A protein surface crowded with arginine and lysine poses a chemical problem: its side chains are long, flexible and well hydrated, so a binder must compensate for the water it displaces while also fitting the nonpolar groups between them. The largely helical site considered here, on an HTH luxR-type domain-containing protein from Pantoea, is such a surface. The binder is an antibody Fv.

Target sequence: MLRVIGKHGENVFLTDKEIAVIGFYMTGMKLQQIACRTGMDVLKIRYHKRRVMRKLGVKNNKELILWFIANRPSFSLEEREG

Starting Fv: VH: QVQLQESGPGLVKPSETLSLTCTVSGFFDDEDLYHWVRQAPGKGLEWLGVIPSKGNTHYNTPFTSRLTISVDTSKNQFSLKLSSVTAADTAVYYCARQDQDDTYHWGQGTLVTVSS VL: EIVLTQSPDFQSVTPKEKVTITCRASQSVGEDLHWYQQKPDQSPKLLIKHASELLSGIPSRFSGSGSGTDFTLTINSLEAEDAATYYCQQGKDSQHTFGQGTKLEIK

Backbone model:
């Protein structure tokens, strides 16, 4: 689990699958490329991405990207060691 | 504005294959999902399956042996084939697009009757 | 498979009254629950997505609530045009099911 701050200032907890999907998405991969990389089904990748977006309070990909840029230090995978 | 239109034969004989096409006006987004749903006369809605523009199709479990859903992005179409039909497959068939915001956009539906 | 059970199956209602329809999921769907209205010979019309998000153009007398397994659609002051069949739908992990439907008629 990773704790982040949502668009509206709320504490949001992301699952390991959600973190992986967003991490790959933000490198510029399309959902099919993420599926090939992770072995996950495209429908599940889309589901997890949409679930992150609802948790964060972002409504579209532009808002998701802007959120990620503003919160990149808080979204460090190195800080999630478990 | 995205619109969907179902097309195909309205009458199919028992044991044959029901074949429908949904034409999507506009762009096939790689994050959209494309669904088939049916409704037997006087009955509720029944989800049949979903396909992304690229990737694997998912089917409602009872249909896995008879149902094929496919997509042709070059024609902005996705299709349904249901094999070995019986009278129980008589229904209005709807196609639908689930967009990136989880808003569902429905076609107007097409009645398919299975009869000798 | 996630089974959605609606209650009631049928209700005859008086205009201007408050109507409540429930949808119970056999396992948690979080907030991934949607409500549709369907009139005879028409396609389903999405009213509410993600349990409580009212779609643009839908009258404010409609509202939705709930999370997990128990969900409610409310029509605060019923209008005659609201006579229809209502369905809940879930899409957890992109697997979908519909409730069996609730038919509302005007008394």
């Amino acid at each position: 689990m990773l704790r982040v701050i949502g668009k509206h200032g709320e504490n949001v907890f992301l699952t390991d699958k959600e973190i992986a999907v967003i991490g790959f998405y933000m490198t510029g991969m399309k959902l099919q490329q993420i599926a090939c990389r992770t072995g996950m089904d495209v429908l599940k990748i889309r589901y997890h991405k949409r679930r992150v977006m609802r948790k964060l309070g972002v409504k579209n990909n532009k808002e998701l990207i802007l959120w990620f840029i503003a919160n990149r230090p808080s979204f460090s995978l190195e800080e999630r060691e478990g | 504005q995205v619109q969907l239109q179902e097309s195909g034969p309205g009458l199919v004989k028992p044991s044959e294959t029901l074949s429908l096409t949904c034409t999507v006006s506009g762009f096939f987004d790689d994050e959209d999902l494309y669904h088939w749903v049916r409704q037997a006369p006087g009955k509720g809605l029944e989800w049949l399956g979903v396909i992304p523009s690229k990737g694997n199709t998912h089917y409602n479990t009872p249909f896995t042996s008879r149902l094929t859903i496919s997509v042709d992005t070059s024609k902005n179409q996705f299709s349904l084939k249901l094999s070995s039909v019986t009278a129980a497959d008589t229904a209005v068939y709807y196609c639908a697009r689930q967009d990136q915001d989880d808003t569902y956009h429905w076609g107007q539906g097409t009645l398919v009757t299975v009869s000798s | 498979e996630i089974v959605l059970t609606q209650s009631p199956d049928f209700q005859s209602v008086t205009p201007k009254e408050k109507v409540t329809i429930t949808c119970r999921a056999s396992q948690s769907v979080g907030e991934d629950l949607h409500w549709y209205q369907q009139k005879p010979d028409q396609s389903p019309k999405l009213l509410i997505k993600h349990a409580s998000e009212l779609l643009s153009g839908i009258p404010s007398r409609f509202s939705g609530s709930g999370s997990g397994t128990d969900f409610t659609l409310t029509i605060n002051s019923l209008e005659a045009e609201d006579a229809a069949t209502y369905y809940c739908q879930q899409g957890k992990d992109s697997q979908h099911t519909f409730g069996q439907g609730t038919k509302l008629e005007i008394k």

All structures and outcomes here are computed predictions, and none comes from an assay. Binder residues carry H: for the heavy chain or L: for the light chain, while target residues have no prefix. Numbering runs sequentially along each chain. The parent sequence is the best design at the time of each trial.

## Trial 1: L:E31D

Problem: What does shortening an acid in CDR-L1 with L:E31D do?

Solution: The mutation is predicted to be neutral and is not kept. L:Glu31 has no steady target contact, whereas L:Asp31 forms salt bridges with Arg51 and Arg54, and L:Asp32 comes to rest against Tyr47. These added contacts leave the unchanged ranking unexplained.

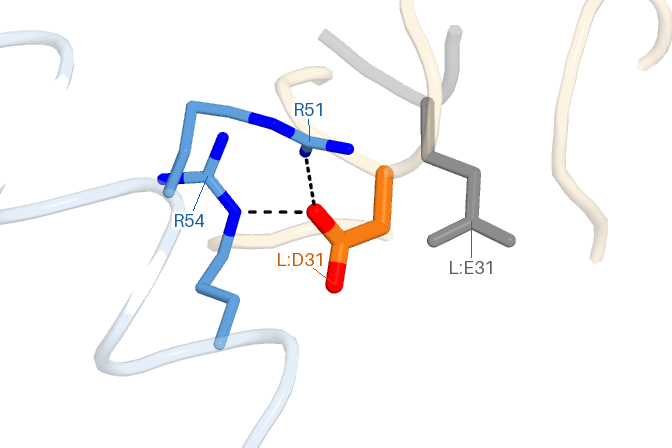
L:E31D beside Arg51 and Arg54, with the old side chain gray, the new one orange and target residues blue. Dashes in these pictures mark polar contacts in a single prediction; the discussion ignores those that don't recur across predictions.

## Trial 2: H:V50I

Problem: How does one extra carbon in CDR-H2, from H:V50I, affect the design?

Solution: It ranks worse. H:Ile50 packs against Leu43, which the valine only grazes, but H:Glu31 loses its hydrogen bonds to Tyr25 and Asn61 and its salt bridge to Lys49. The added bulk may disturb polar pairings worth more than the local packing.

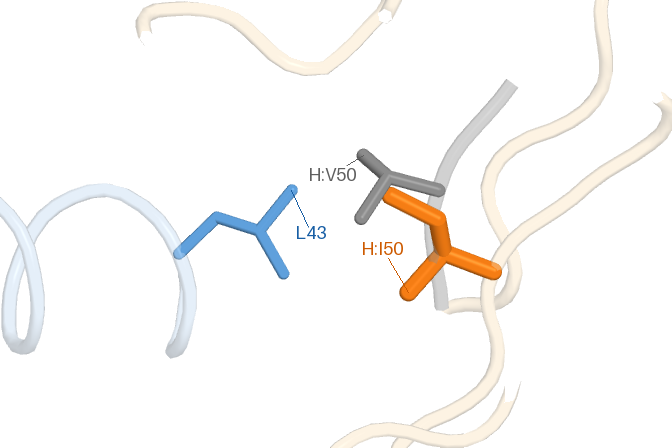
H:V50I next to Leu43.

## Trial 3: H:L33K

Problem: What follows when H:L33K puts a positive charge in CDR-H1?

Solution: The modelled interface deteriorates sharply. H:Leu33 lies against Leu43 and Arg46, while the lysine variant cannot be placed on the target with confidence. A cation is plausibly ill suited to a spot between a hydrophobic side chain and an arginine.

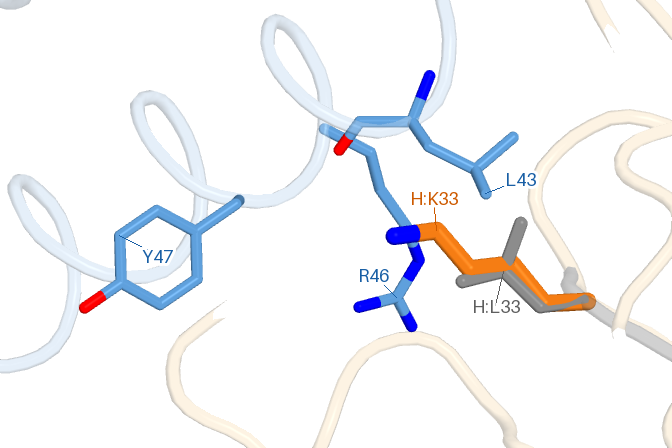
H:L33K laid onto the parent pose, with Leu43, Arg46 and Tyr47.

## Trial 4: CDR-H2 and CDR-L3

Problem: How do H:V50Y, H:G55Y, L:K92I and L:D93N fare together?

Solution: The set is predicted to be deleterious. All four original residues make only marginal contact. In a shifted pose, H:Tyr50 hydrogen-bonds to Asp41 and meets Val42 and Leu43, H:Tyr55 covers Gln32, Gln33 and Cys36, and L:Ile92 leans on Tyr47, while L:Asn93 stays peripheral. However, H:Glu31 loses Tyr25, Leu31 and Lys49, which may outweigh the new packing. No single mutation can be blamed.

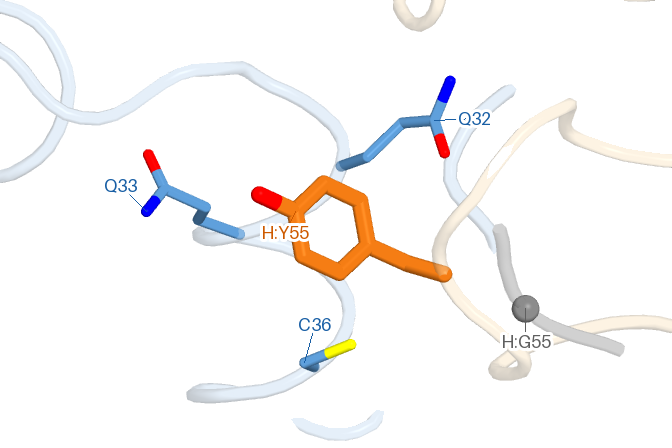
H:G55Y near Gln32, Gln33 and Cys36, with the old binder laid onto the new pose.

## Trial 5: H:Q100E

Problem: What happens when H:Q100E turns a CDR-H3 amide into an acid?

Solution: The variant ranks worse. Either side chain hydrogen-bonds to Asn61, but the bonds from H:Glu31 to Tyr25 and from L:Asp32 to Tyr47 disappear. Since H:Glu31 also engages Asn61, the mutation may bring two carboxylates uncomfortably close.

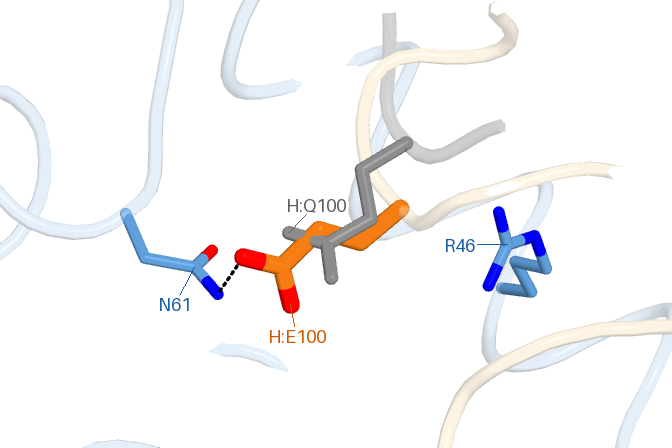
H:Q100E with Arg46 and Asn61.

## Trial 6: H:K54D

Problem: What does reversing a CDR-H2 charge with H:K54D bring?

Solution: The modelled interface improves, and this becomes the parent sequence. H:Lys54 rests on Gln32; H:Asp54 instead touches Val42 and accepts a hydrogen bond from its backbone. H:Asp30 gains contacts with Lys30 and the Leu31 backbone, although hydrogen bonds to Asp41, Tyr47 and Arg54 are lost elsewhere. Both the new bonds and the removal of a cation facing a basic target may help.

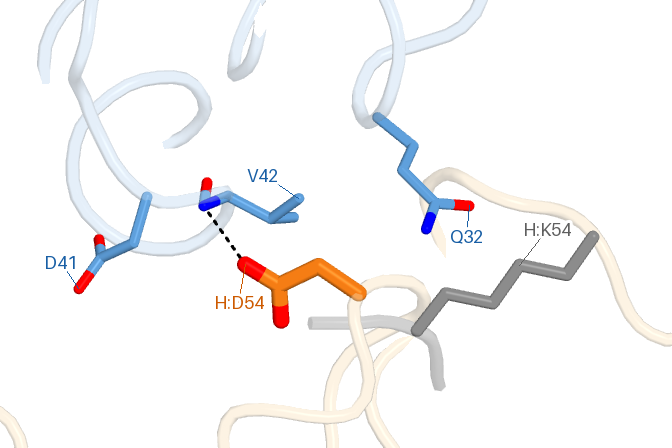
H:K54D with Gln32, Asp41 and Val42.

## Trial 7: L:E31V

Problem: How does the design respond when L:E31V removes a CDR-L1 charge?

Solution: It ranks about the same, so the parent sequence stands. In that parent, L:Glu31 makes a salt bridge and a backbone hydrogen bond with Arg54, against which valine simply packs. New links from H:Asp101 to Arg50 and from L:His50 to Arg54 may compensate.

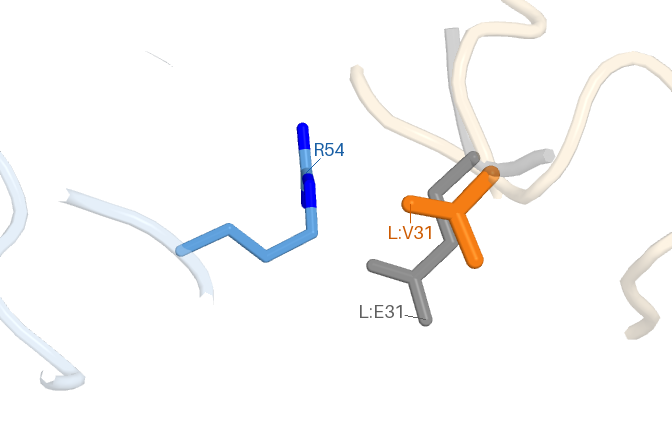
L:E31V beside Arg54.

## Trial 8: Four loops

Problem: What is the joint effect of H:L33Y, H:D54N, H:D99Q and L:H50Q?

Solution: They are predicted to be strongly deleterious. The replaced residues contact Val42, Leu43, Arg46 and Arg50, and no reliable pose emerges for the variant. Losing two acids or crowding H:33 with a ring could be responsible, but the causes cannot be separated.

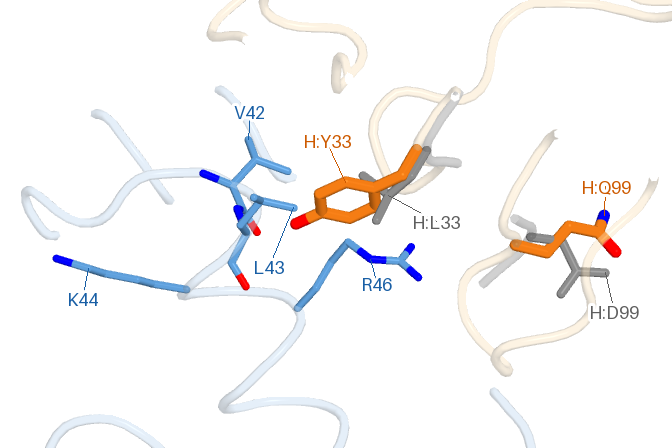
H:L33Y and H:D99Q laid onto the parent pose, with Val42, Leu43, Lys44 and Arg46.

## Trial 9: H:D30W

Problem: How does a large aromatic group in CDR-H1, from H:D30W, compare with the acid?

Solution: Tryptophan ranks worse. H:Asp30 lies along Lys30 and hydrogen-bonds to the Leu31 backbone, whereas H:Trp30 finds no lasting partner. H:Glu31 takes over those contacts and gives up Tyr25 and Lys49, apparently a poor exchange.

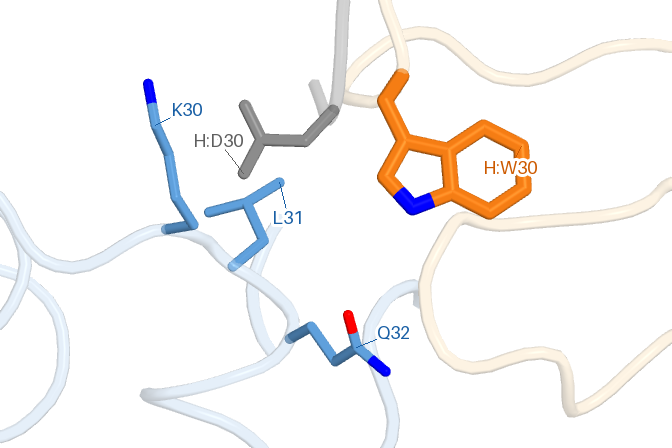
H:D30W with Lys30, Leu31 and Gln32.

## Trial 10: H:D54V and L:G30E

Problem: What if H:D54V removes an acid from CDR-H2 while L:G30E adds one to CDR-L1?

Solution: The pair is predicted to be beneficial, and both are carried forward. Where glycine has no steady contact, L:Glu30 hydrogen-bonds to Tyr47 and forms a salt bridge with Arg51. H:Val54 trades the Val42 contacts for packing on Gln32, and H:His58 regains its bond to Asp41. The new ion pair is a plausible contributor, though neither mutation is tested alone.

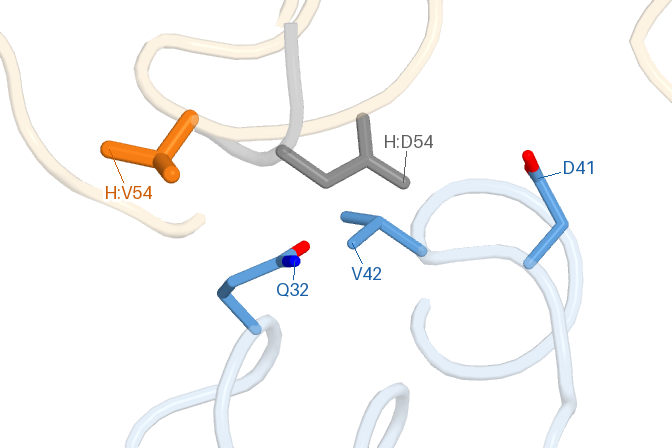
H:D54V with Gln32, Asp41 and Val42.

## Trial 11: H:P52D

Problem: What comes of replacing the CDR-H2 proline through H:P52D?

Solution: The design ranks better and becomes the parent sequence. Proline packs against Val42 and Leu43; H:Asp52 keeps Leu43 and adds a salt bridge to Arg46. The pose shifts, so that H:Glu31 also pairs with Arg46 and H:Leu33 lies on Arg50, while CDR-H1 loses contacts with Lys30 and Leu31. Placing two carboxylates around one arginine probably favors this arrangement.

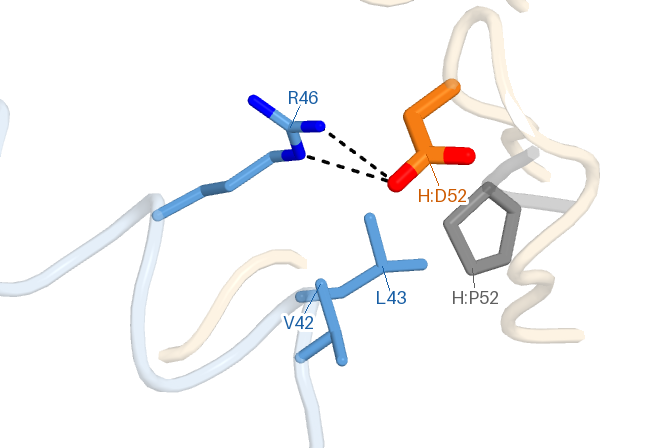
H:P52D with Val42, Leu43 and Arg46.

## Trial 12: CDR-H1, CDR-H2 and CDR-L3

Problem: Where do H:L33T, H:V54D, H:T57P and L:K92L leave the design?

Solution: The modelled interface deteriorates. H:Thr33 hydrogen-bonds to Arg50 in place of leucine's packing and touches Leu43, while H:Asp54 gains a salt bridge to Arg46. H:Pro57 and L:Leu92 largely repeat their predecessors' contacts. Meanwhile H:Asp52 and H:Asn56 come off Leu43, and H:Asp99 loses its backbone bond to Arg50, losses that the added ion pairing may not repay.

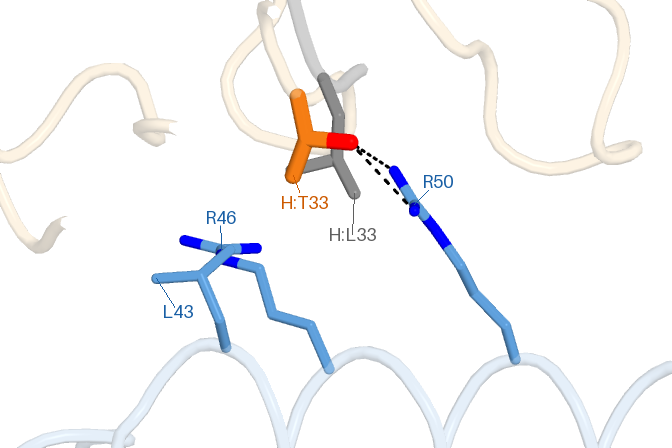
H:L33T with Leu43, Arg46 and Arg50.

## Trial 13: H:E31Y and H:Q98M

Problem: How do two less polar side chains, from H:E31Y and H:Q98M, perform?

Solution: This variant ranks far worse. H:Tyr31 preserves the hydrogen bonds to Arg50 and Asn61 but cannot replace the salt bridges to Arg46 and Lys49. In CDR-H3, H:Met98 reaches Tyr47, whereas glutamine only skims Arg50. H:His58 also separates from Asp41 and Leu43. The missing charge is a likely factor, although the methionine may share responsibility.

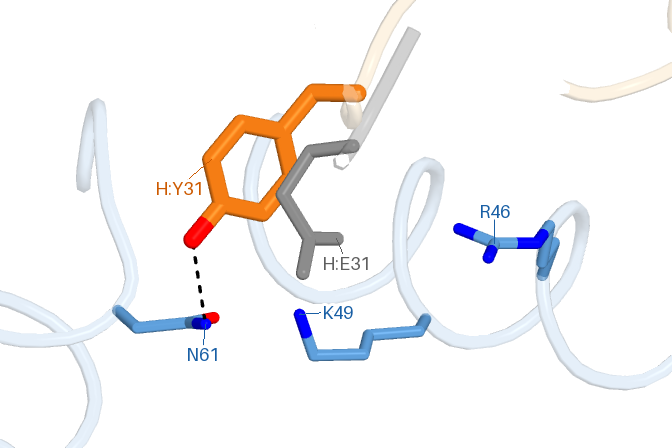
H:E31Y with Arg46, Lys49 and Asn61.

## Trial 14: CDR-H1, CDR-H2 and CDR-L1

Problem: What results from combining H:E31N, H:D52L, H:N56I and L:E30D?

Solution: The combination is predicted to be highly deleterious. The pose shifts, with H:Asn31 turning to Leu31 and both H:Leu52 and H:Ile56 resting on Val42. L:Asp30 retains the Arg51 salt bridge, but H:31 and H:52 no longer offer a charge to Arg46 or Lys49. This loss probably undermines the arrangement reached in trial 11.

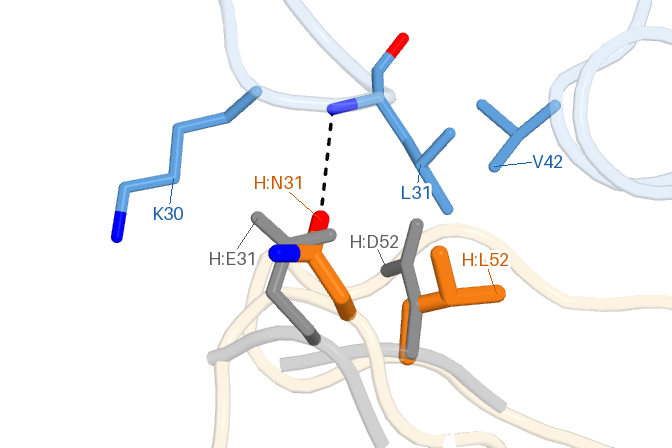
H:E31N and H:D52L near Lys30, Leu31 and Val42, with the old binder laid onto the new pose.

## Trial 15: CDR-H1, CDR-L2 and CDR-L3

Problem: How does the interface take H:E31D, H:L33I, L:E53T and L:K92H?

Solution: The design ranks worse. H:Asp31 keeps Arg46 and Asn61 but lacks the links to Lys49 and Arg50, suggesting that glutamate's reach matters. H:Ile33 packs on Arg46 instead of Arg50, L:Thr53 loses a faint contact with Arg54, and L:His92 swaps packing on Tyr47 for a hydrogen bond. H:His58 also loses Asp41, so several causes are possible.

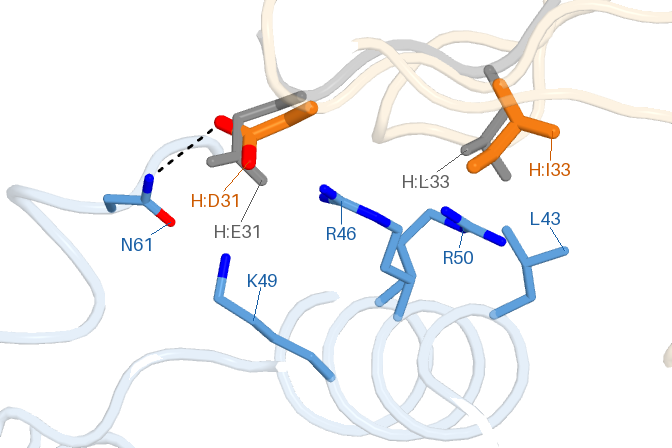
H:E31D and H:L33I with Leu43, Arg46, Lys49, Arg50 and Asn61.

## Trial 16: CDR-H3 and the light chain

Problem: What do H:D101T, L:E31D, L:E53T and L:D93N do as a group?

Solution: The modelled interface improves, and all four enter the parent sequence. H:Thr101 meets Lys59, where aspartate has no steady partner. L:Asn93 keeps its predecessor's contacts with Lys44 and His48 and adds Tyr47. L:Asp31 maintains the bridges to Arg51 and Arg54, and L:Thr53 remains marginal. Elsewhere, H:Gln100 bonds to Asn61, L:Asp32 loses Tyr47, and L:Glu30 pairs with Lys55 despite approaching the like-charged Glu18. Shedding three acids that form no salt bridges may lower the cost of displacing water, but credit belongs to the group.

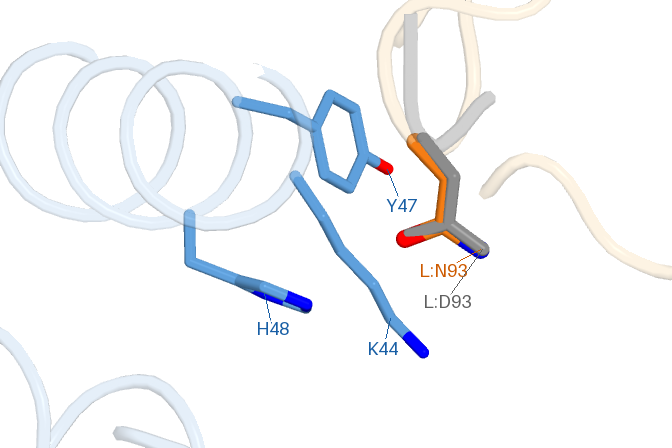
L:D93N with Lys44, Tyr47 and His48.

## Trial 17: L:S94R

Problem: What does an arginine in CDR-L3, from L:S94R, change?

Solution: The predicted effect is neutral, and serine stays. L:Ser94 packs on Leu43 and hydrogen-bonds to its backbone. L:Arg94 keeps the packing and pairs with Asp41, but sits near the positive Lys44, while H:His58 loses Asp41 and Leu43. Gains and losses appear to cancel.

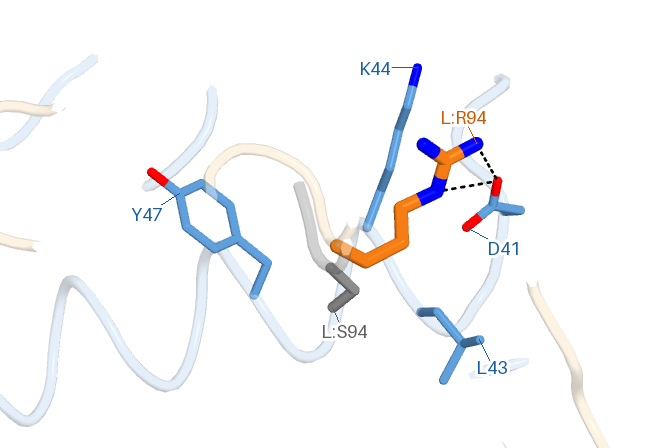
L:S94R with Asp41, Leu43, Lys44 and Tyr47.

## What the predictions favor

The best design is that of trial 16, which ranks far better than the start and has a confidently predicted interface. It carries H:P52D, H:K54V, H:D101T, L:G30E, L:E31D, L:E53T and L:D93N.

Final Fv: VH: QVQLQESGPGLVKPSETLSLTCTVSGFFDDEDLYHWVRQAPGKGLEWLGVIDSVGNTHYNTPFTSRLTISVDTSKNQFSLKLSSVTAADTAVYYCARQDQTDTYHWGQGTLVTVSS VL: EIVLTQSPDFQSVTPKEKVTITCRASQSVEDDLHWYQQKPDQSPKLLIKHASTLLSGIPSRFSGSGSGTDFTLTINSLEAEDAATYYCQQGKNSQHTFGQGTKLEIK

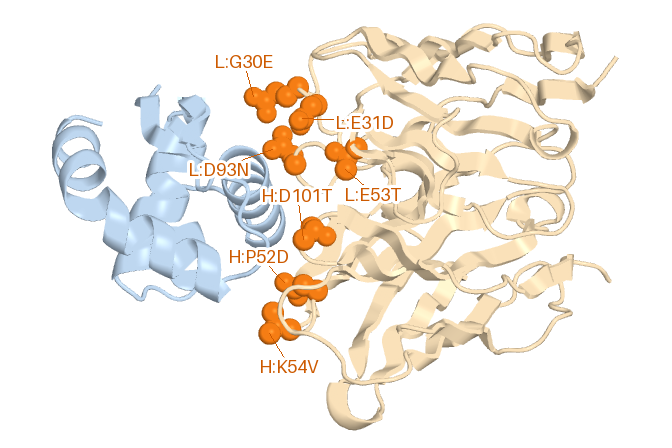
The whole final complex, with the target pale blue, the binder pale orange and side chains that differ from the start as orange spheres.

The predictions favor acids placed against specific basic partners. H:Glu31 spans Arg46 and Lys49, H:Asp52 shares Arg46, H:Asp102 pairs with Arg50, and L:Glu30 reaches Arg51 and Lys55. L:Asp31 bridges to Arg51 and Arg54, although single mutations at that position are neutral.

Around these charges, the favored designs keep leucine at H:33 against Arg50, H:Asn56 and H:His58 over the stretch from Asp41 to Leu43, and neutral amides at H:100 and L:93 for Asn61 and His48.

The predictions disfavor lysine at H:33, extra bulk at H:30 or H:50, and glutamate at H:100. Every variant that replaces H:Glu31 also ranks lower, though always alongside other mutations. Added packing or charge is not sufficient in itself, so each new contact should be weighed against the pairings it displaces.